# Fitting a minibinder to a Klebsiella YdaT family protein

A polar protein surface poses a chemical problem: its groups already interact well with water, and a binder must compensate for the water it displaces. The site on this target, a toxin YdaT family protein from Klebsiella, combined basic side chains, small polar residues and aromatic rings across helices and a short loop.

Target sequence: MDINSVANDLLTYTARHGWKVITTEIAERYVAAAAGELLEPVVDEVSLKRNSTRLYRVFSSIHGQRYRKKAAELVSYVAAALVDLDRQHNGAGDLVATGLRECAEAHTAALMNAPAEVLVREVLEAIESLAAYLPLGGPNVQIVRG

Starting 90-residue minibinder: MPGLSERELVIRRRMLEDGLASGGRMDDFIRAAVANPEFRSFGEELLRFEEAMQAEEEDEEENPEEDFRAFLLTNLDRVERALREARRRR

Modelled complex:
Amino acid sequence: MDINSVANDLLTYTARHGWKVITTEIAERYVAAAAGELLEPVVDEVSLKRNSTRLYRVFSSIHGQRYRKKAAELVSYVAAALVDLDRQHNGAGDLVATGLRECAEAHTAALMNAPAEVLVREVLEAIESLAAYLPLGGPNVQIVRG
Amino acid sequence: MPGLSERELVIRRRMLEDGLASGGRMDDFIRAAVANPEFRSFGEELLRFEEAMQAEEEDEEENPEEDFRAFLLTNLDRVERALREARRRR
């Protein structure tokens, strides 16, 4: 695993998306694996800040021997978090494109005075497509079709 | 290096190289970078690094000059990688 590449990917990701989500994902994996003492469980804003600062120090200074050893201990967890979050972001783009299309179809059905069965179907499909934006681990939203 | 033009990358590379060659202290380097409009986007990253170096108890013996040099080298590597990619796309 190329530590330089993972460090670049991490710093690129955090410049775009911030530190909160990826720090939480990395720390969760690191702590669950009982891998060591470099990161602590994220239980509040203070622990989040401490973890993100530690990750930043390590991966922004990997050409130093001291931080390169720490980076080597962390790199697999960082890479795994990046893969999972990249998958979520790509899926979000597809979900938004779908949502825009389904909403347009529902609006069209309403404007064209579609039969009631068609209108109900298109509106429910639009609602379902928007509900798919909801984050994992949030409230469960299910659309019941009657 | 997201969102930086090739010109901005060249300017940043020069600043990093000058810092490495001079052996200057982090405080002086950051002050110069923040004061210069050509380096404005880099100044925020430098302030973040300074905050990170001072924010926590260190569980290993600290060497601020070595840590700062490692930061400059890491950023130089990232800038050079970004420049190769930008030039390949032209």
């Amino acid at each position: 695993m190329d530590i330089n590449s993972v460090a670049n990917d991490l710093l690129t990701y955090t410049a775009r998306h911030g530190w909160k989500v990826i720090t939480t994902e990395i720390a969760e994996r690191y702590v669950a694996a009982a891998a060591g003492e470099l990161l602590e469980p994220v239980v509040d804003e203070v622990s989040l800040k401490r973890n993100s600062t530690r990750l930043y120090r390590v991966f922004s200074s990997i050409h130093g021997q001291r931080y390169r050893k720490k980076a080597a201990e962390l790199v697999s967890y960082v890479a795994a978090a990046l893969v999972d979050l990249d998958r979520q972001h790509n899926g979000a783009g597809d979900l938004v494109a779908t949502g825009l299309r389904e909403c347009a179809e529902a609006h069209t059905a309403a404007l064209m005075n579609a039969p009631a069965e068609v209108l109900v179907r298109e509106v429910l499909e639009a609602i379902e497509s928007l509900a798919a934006y909801l984050p994992l681990g949030g409230p469960n939203v299910q659309i019941v079709r009657g | 290096m997201p969102g930086l033009s090739e010109r901005e990358l060249v300017i940043r590379r020069r600043m990093l190289e000058d810092g490495l060659a001079s052996g200057g202290r982090m405080d002086d380097f950051i002050r110069a970078a923040v004061a210069n409009p050509e380096f404005r986007s880099f100044g925020e990253e430098l302030l973040r690094f300074e905050e990170a170096m001072q924010a926590e108890e260190e569980d290993e013996e600290e060497n601020p000059e070595e840590d700062f040099r490692a930061f400059l080298l890491t950023n130089l590597d990232r800038v050079e990688r970004a420049l190769r990619e930008a030039r390949r796309r032209r």

The binder's third helix lay against target Y56 and R57, and the acidic loop after it reached target R54 and K70. Its fourth helix followed target S60 to H63 and extended to target N8, L11 and T12.

No binder was made or assayed, so all structures and binding effects here are predictions. Each step was compared with the template, meaning the best design up to that point. Target residues are labelled as such, and all others belong to the binder.

## Step 1. L47I and F71Y

Together, L47I and F71Y likely favored complex formation. Position 47, in helix 3, had no lasting contact with the target as either residue. In helix 4, tyrosine 71 rested against target S60 as phenylalanine had, adding a hydroxyl that may suit these polar surroundings. Elsewhere, M53 took over from D67 against target Y67, and R81 met target N8. Neither replacement could be credited alone, and both entered the template.

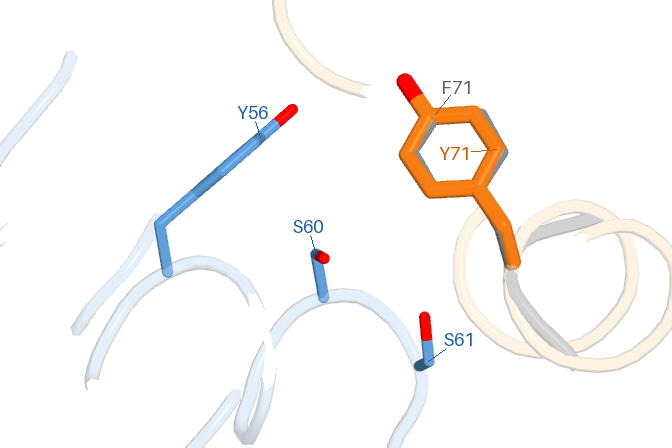
F71Y is shown near target Y56, S60 and S61, with the old binder laid onto the new pose, the old side chain gray, the new one orange and target residues blue. Only one of the repeated predictions is pictured each time, with dashes for its possible hydrogen bonds; a bond that most other predictions lack is treated as absent in the text.

## Step 2. G3P and E58D

When the binder took on G3P and E58D, its engagement with the target was likely impaired. Loop residue E58 had formed a salt bridge with target K70, which the shorter aspartate did not keep. Position 3 made no steady contact before or after, but neighboring P2 left target T12, perhaps because proline restricted the backbone. The pair was discarded.

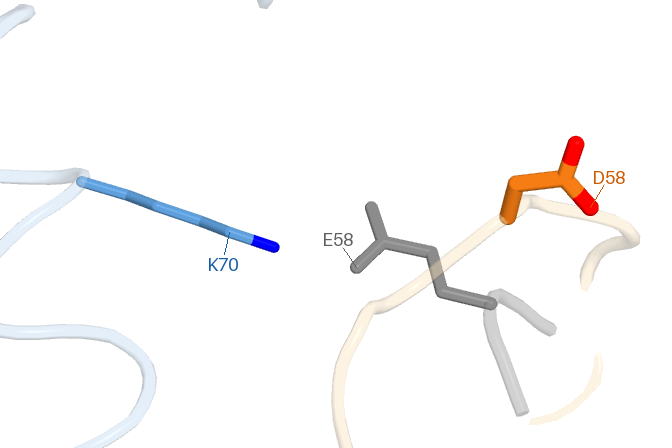
E58D is shown with target K70.

## Step 3. E60R and E61L

Bearing E60R and E61L, the binder was predicted to bind less strongly. In the acidic loop, E60 had grazed target R66, and E61 had shared a backbone hydrogen bond with it. Neither new residue held on to the target. Removing two negative charges and adding a positive one plausibly made the loop a poorer partner for this basic patch. The template stood.

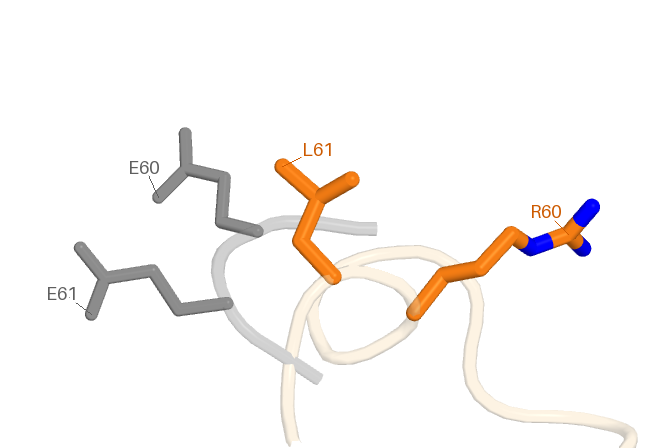
E60R and E61L are shown with the old binder laid onto the new pose and no target residue near enough to draw.

## Step 4. E44R and E58I

Computed affinity following E44R and E58I turned out about the same. Position 44, in helix 3, remained outside the interface, while isoleucine 58 gave up the salt bridge to target K70. That bridge therefore seemed dispensable, unless E44R compensated, and its loss was probably not the whole explanation for step 2. Neither replacement was kept.

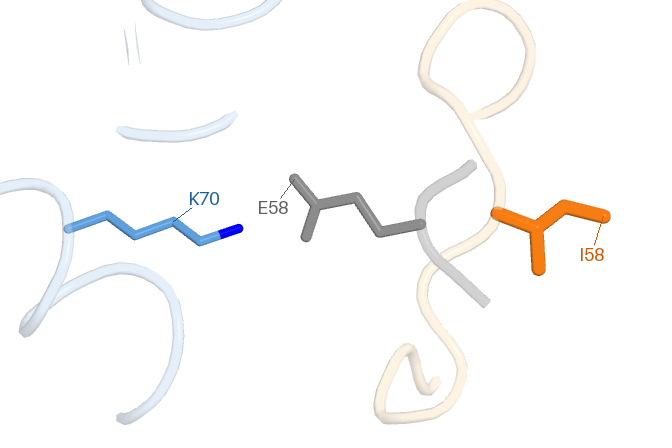
E58I is shown with target K70.

## Step 5. M53E and T74N

After M53E and T74N, the binder showed a loss in predicted affinity relative to the template. M53, in helix 3, had lain against target R57 and Y67; glutamate left the tyrosine and formed a salt bridge with the arginine. T74, in helix 4, had hydrogen bonded to the backbone of target S60, I62 and H63, whereas asparagine kept only the bond to target S60. Threonine's compact, hydroxyl-bearing side chain may fit this loop better, although either replacement could have caused the loss. Both were dropped.

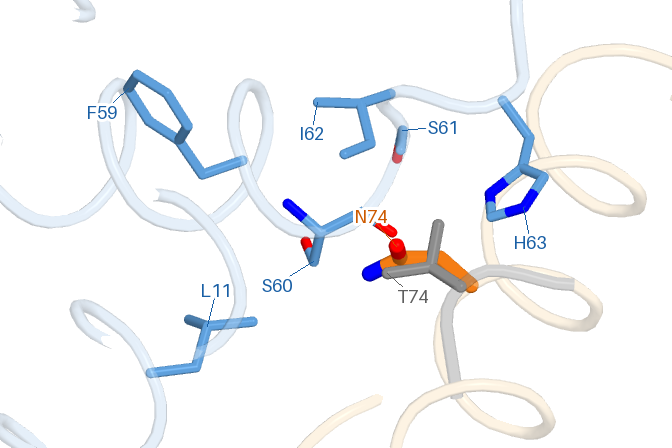
T74N is shown with target L11 and the target stretch from F59 to H63.

## Step 6. A35R and I47L

A35R and I47L were expected to leave binding essentially as it was. Neither loop position 35 nor helical position 47 engaged the target before or after, and a new contact between R48 and target W19 brought no evident benefit. Because restoring leucine 47 seemed to cost little, F71Y became the likelier source of the gain in step 1. The template was retained.

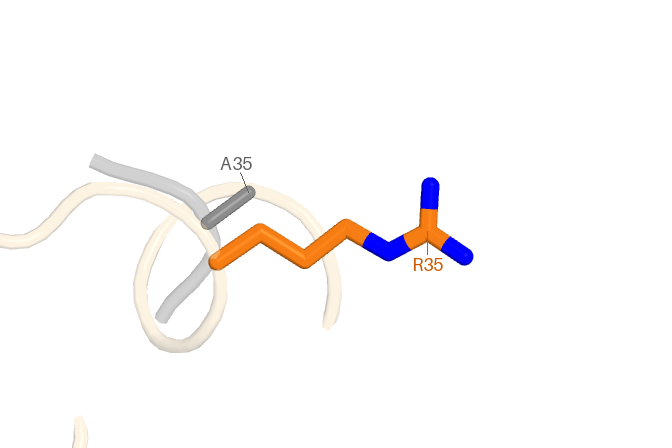
A35R is shown with no target residue close enough to draw.

## Step 7. D67S and R78E

D67S and R78E likely disfavored complex formation by a wide margin. In helix 4 of the template, D67 had formed a salt bridge with target R66, while R78 had hydrogen bonded to target N8 and T12 and leaned on target L11. The variant could not be placed reliably on the target, so its contacts remained unknown. Serine's lack of charge and glamutate's shorter reach and lack of side-chain donors were both plausible causes. The pair was rejected.

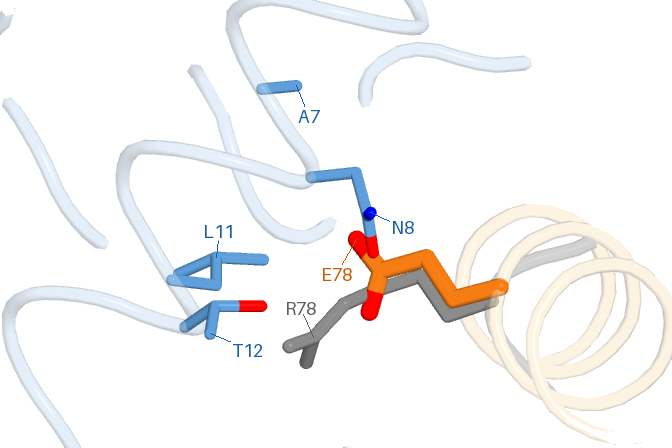
R78E is shown near target A7, N8, L11 and T12, with the variant laid onto the earlier design's pose.

## Step 8. G3E and R81E

Once the binder took on G3E and R81E, its engagement was likely impaired. Position 3 again had no stable partner. R81, in helix 4, had hydrogen bonded to target S5 and lain against target N8, and glutamate did neither. A carboxylate may also have been unwelcome near target D2. New contacts from D67 to target R57 and Y67 apparently did not compensate, and the template stayed.

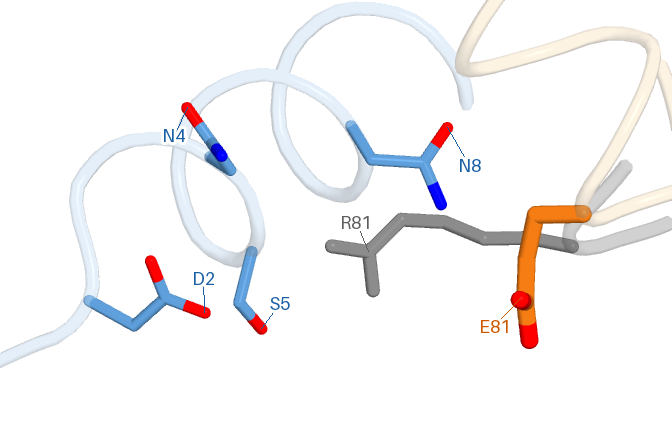
R81E is shown with target D2, N4, S5 and N8.

## Step 9. D77A and R78M

Bearing D77A and R78M, the binder was modelled as binding less strongly. Alanine 77 only brushed target H63, on which aspartate had rested. Methionine 78 made nonpolar contact with target A7 and L11 but lost arginine's hydrogen bonds to target N8 and T12. Together with step 7, this suggested that position 78 benefited from a donor group at the end of a long chain. Neither replacement was adopted.

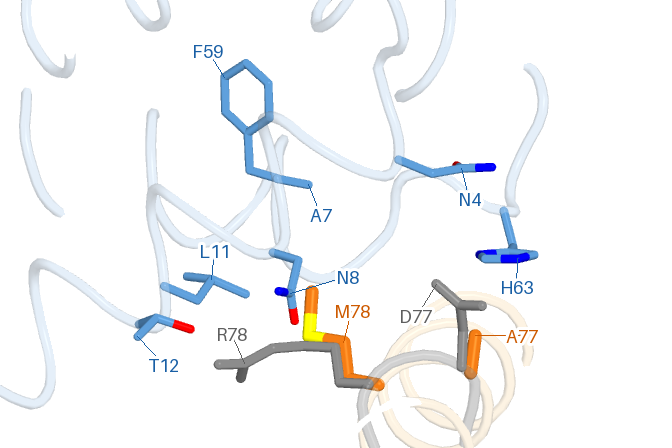
D77A and R78M are shown with target residues including A7, N8, L11, T12 and H63.

## Step 10. E60G and Y71V

Predicted affinity following E60G and Y71V turned out far lower. Glycine 60 lost a marginal contact with target R66, and valine 71 merely skimmed target S60 and S61. Valine is much smaller than tyrosine, and its branched side chain is not ideal in a helix, so poorer packing was a reasonable explanation. Lost charge and added flexibility in the loop may also have contributed. The template was unchanged.

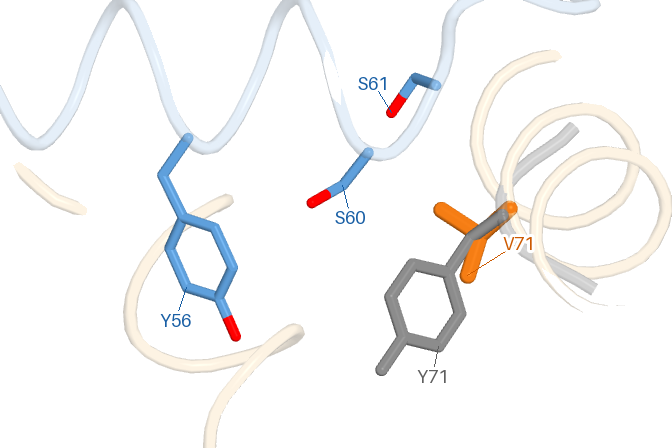
Y71V is shown with target Y56, S60 and S61.

## Step 11. F49Y and N63D

After F49Y and N63D, the binder showed a gain in predicted affinity over the template. The ring at position 49, in helix 3, stayed against target Y56, and loop residue 63 remained at the fringe of target R66. T74 gained packing against target I62. These small shifts did not clearly explain the gain, although a more polar ring and a negative charge near arginine both seemed suited to the site. Both replacements were carried forward.

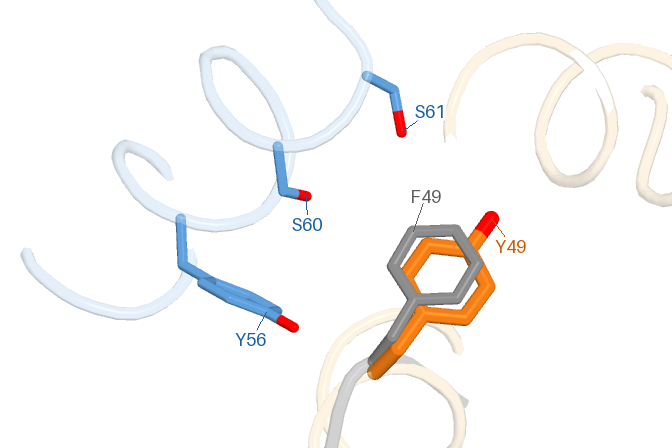
F49Y is shown with target Y56, S60 and S61.

## Step 12. R48E and M53E

R48E and M53E were expected to weaken binding greatly. Glutamate 48, in helix 3, preserved the contact with target Y56 and removed a positive charge close to target K49, which in principle should relieve repulsion. Glutamate 53, however, hardly reached target R57, losing methionine's packing and backbone hydrogen bond there. A52 also lost its backbone hydrogen bond to that arginine. This disruption may have outweighed any electrostatic benefit, and the pair was set aside.

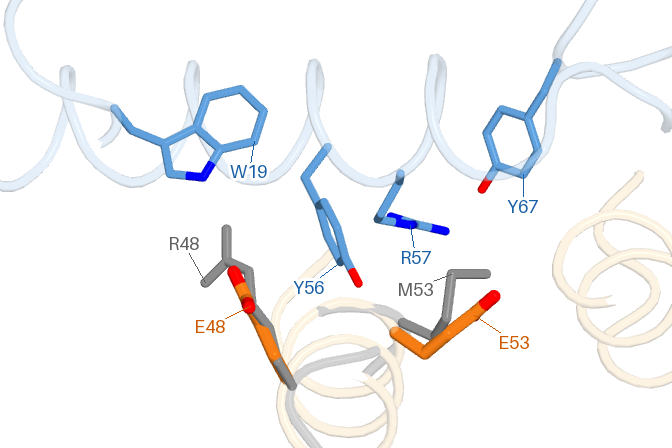
R48E and M53E are shown with target W19, Y56, R57 and Y67.

## Step 13. Y49F and E56D

Y49F and E56D likely disfavored complex formation strongly. Phenylalanine 49 still lay against target Y56. Loop residue E56 had no persistent partner in this template, whereas aspartate met target R57 through packing, a salt bridge and a backbone hydrogen bond. Meanwhile, A52 lost its own backbone bond to that residue. The result was consistent with a useful hydroxyl on Y49, but the contacts did not account for its size. Both replacements were discarded.

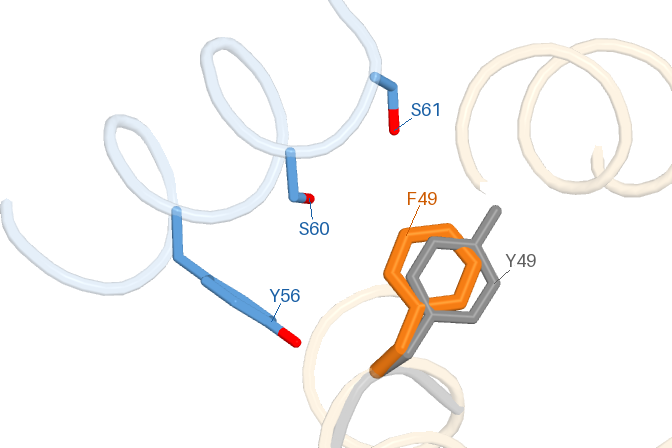
Y49F is shown with target Y56, S60 and S61.

## Step 14. E50A and E58G

When the binder took on E50A and E58G, its engagement with the target was likely enhanced. Neither position held a steady contact in the template or the variant, so the effect was presumably indirect. Alanine may have stabilized helix 3, or glycine may have let the loop settle more easily. Elsewhere, T74 gained a hydrogen bond to the backbone of target S60, and P2 left target T12. Both replacements joined the template.

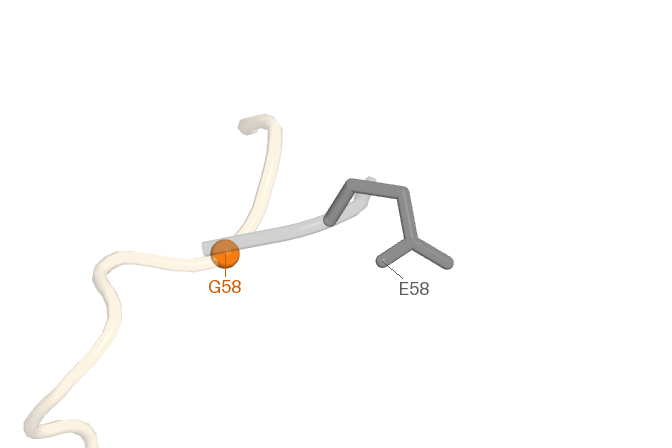
E58G is shown with no target residue near enough to draw.

## Step 15. M53E and L73N

Bearing M53E and L73N, the binder was predicted to bind far less strongly. Glutamate 53 exchanged a backbone hydrogen bond to target R57 for a salt bridge. Asparagine 73, in helix 4, still touched target H63 but offered its ring less nonpolar surface. A52 shifted from target Y56 to target T53 and R57, and R78 lost its hydrogen bond to target T12, suggesting that both helices sat less well. The template stood.

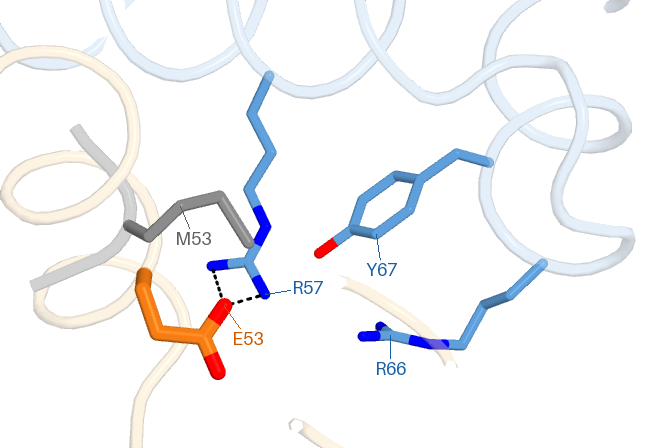
M53E is shown with target R57, R66 and Y67.

## Step 16. E45I and E61F

Computed affinity following E45I and E61F turned out much lower. Isoleucine 45, in helix 3, lost a glancing contact with target Y56. Phenylalanine 61 settled against target R57, whereas glutamate had skirted target R66, and M53 lost its backbone hydrogen bond to target R57. The ring may have disturbed that arginine, and removing two acids may have reduced attraction to the basic site. Neither replacement was kept.

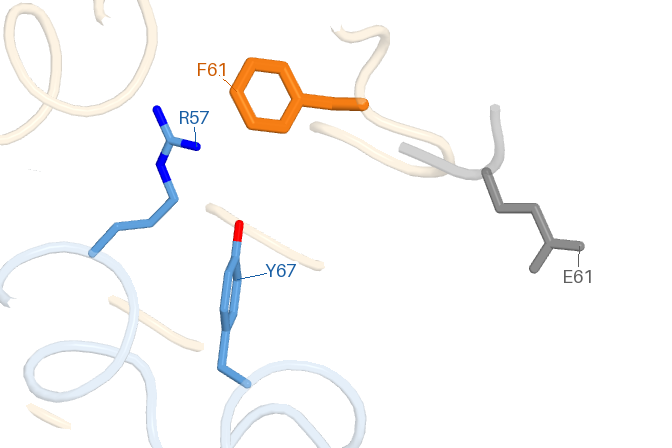
E61F is shown near target R57 and Y67, with the old binder laid onto the new pose.

## Step 17. Y49W and M53E

After Y49W and M53E, the binder showed a large loss in predicted affinity relative to the template. Tryptophan 49 kept contact with target Y56 and added hydrogen bonds to target R57 and S61. Glutamate 53 left target R57 for a salt bridge with target R54, while A52 lost its packing against target Y56 and its backbone bond to target R57. The new interactions apparently came at the expense of the earlier fit of helix 3, and the pair was rejected.

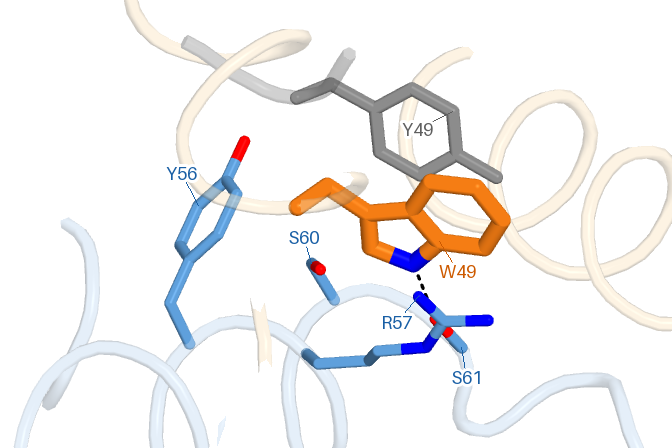
Y49W is shown with target Y56, R57, S60 and S61.

## The final design

The best design was the template from step 14, carrying L47I, F49Y, E50A, E58G, N63D and F71Y. It was predicted to bind far better than the starting design, and its interface was modelled with confidence.

Final sequence: MPGLSERELVIRRRMLEDGLASGGRMDDFIRAAVANPEFRSFGEELIRYAEAMQAEEGDEEEDPEEDFRAYLLTNLDRVERALREARRRR

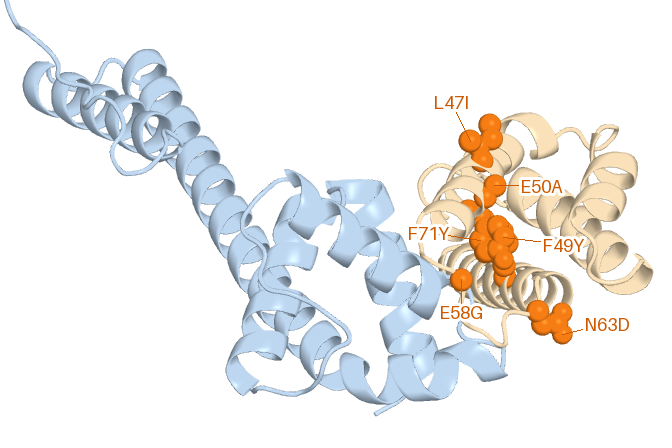
The whole final complex is shown with the target pale blue, the binder pale orange and side chains that differ from the start as orange spheres.

## What this target wants from a binder

Because replacements came in pairs, the preferences of single positions remained inferences. On helix 3, the predictions favored tyrosine 49 against target Y56, flanked by R48 and a small A52, with methionine 53 along target R57. On helix 4, they favored tyrosine 71 over target S60, threonine 74 bonded to the backbone of target S60, I62 and H63, and L73 and D77 beside that histidine. Long hydrogen bond donors, the arginines at 78 and 81, suited target S5, N8 and T12. Between these contacts, the predictions favored an acidic loop and D67 facing the target's basic residues, although position 58 did not need its charge.

The changes to avoid, by the same predictions, were shrinking residue 71, replacing the arginines at 78 and 81, and removing the acids at 60 and 61. Glutamate at 53 accompanied a predicted loss in every pairing, even when it formed a salt bridge. On this surface, modest changes that preserved the existing packing and backbone hydrogen bonds were favored over new contacts that displaced them.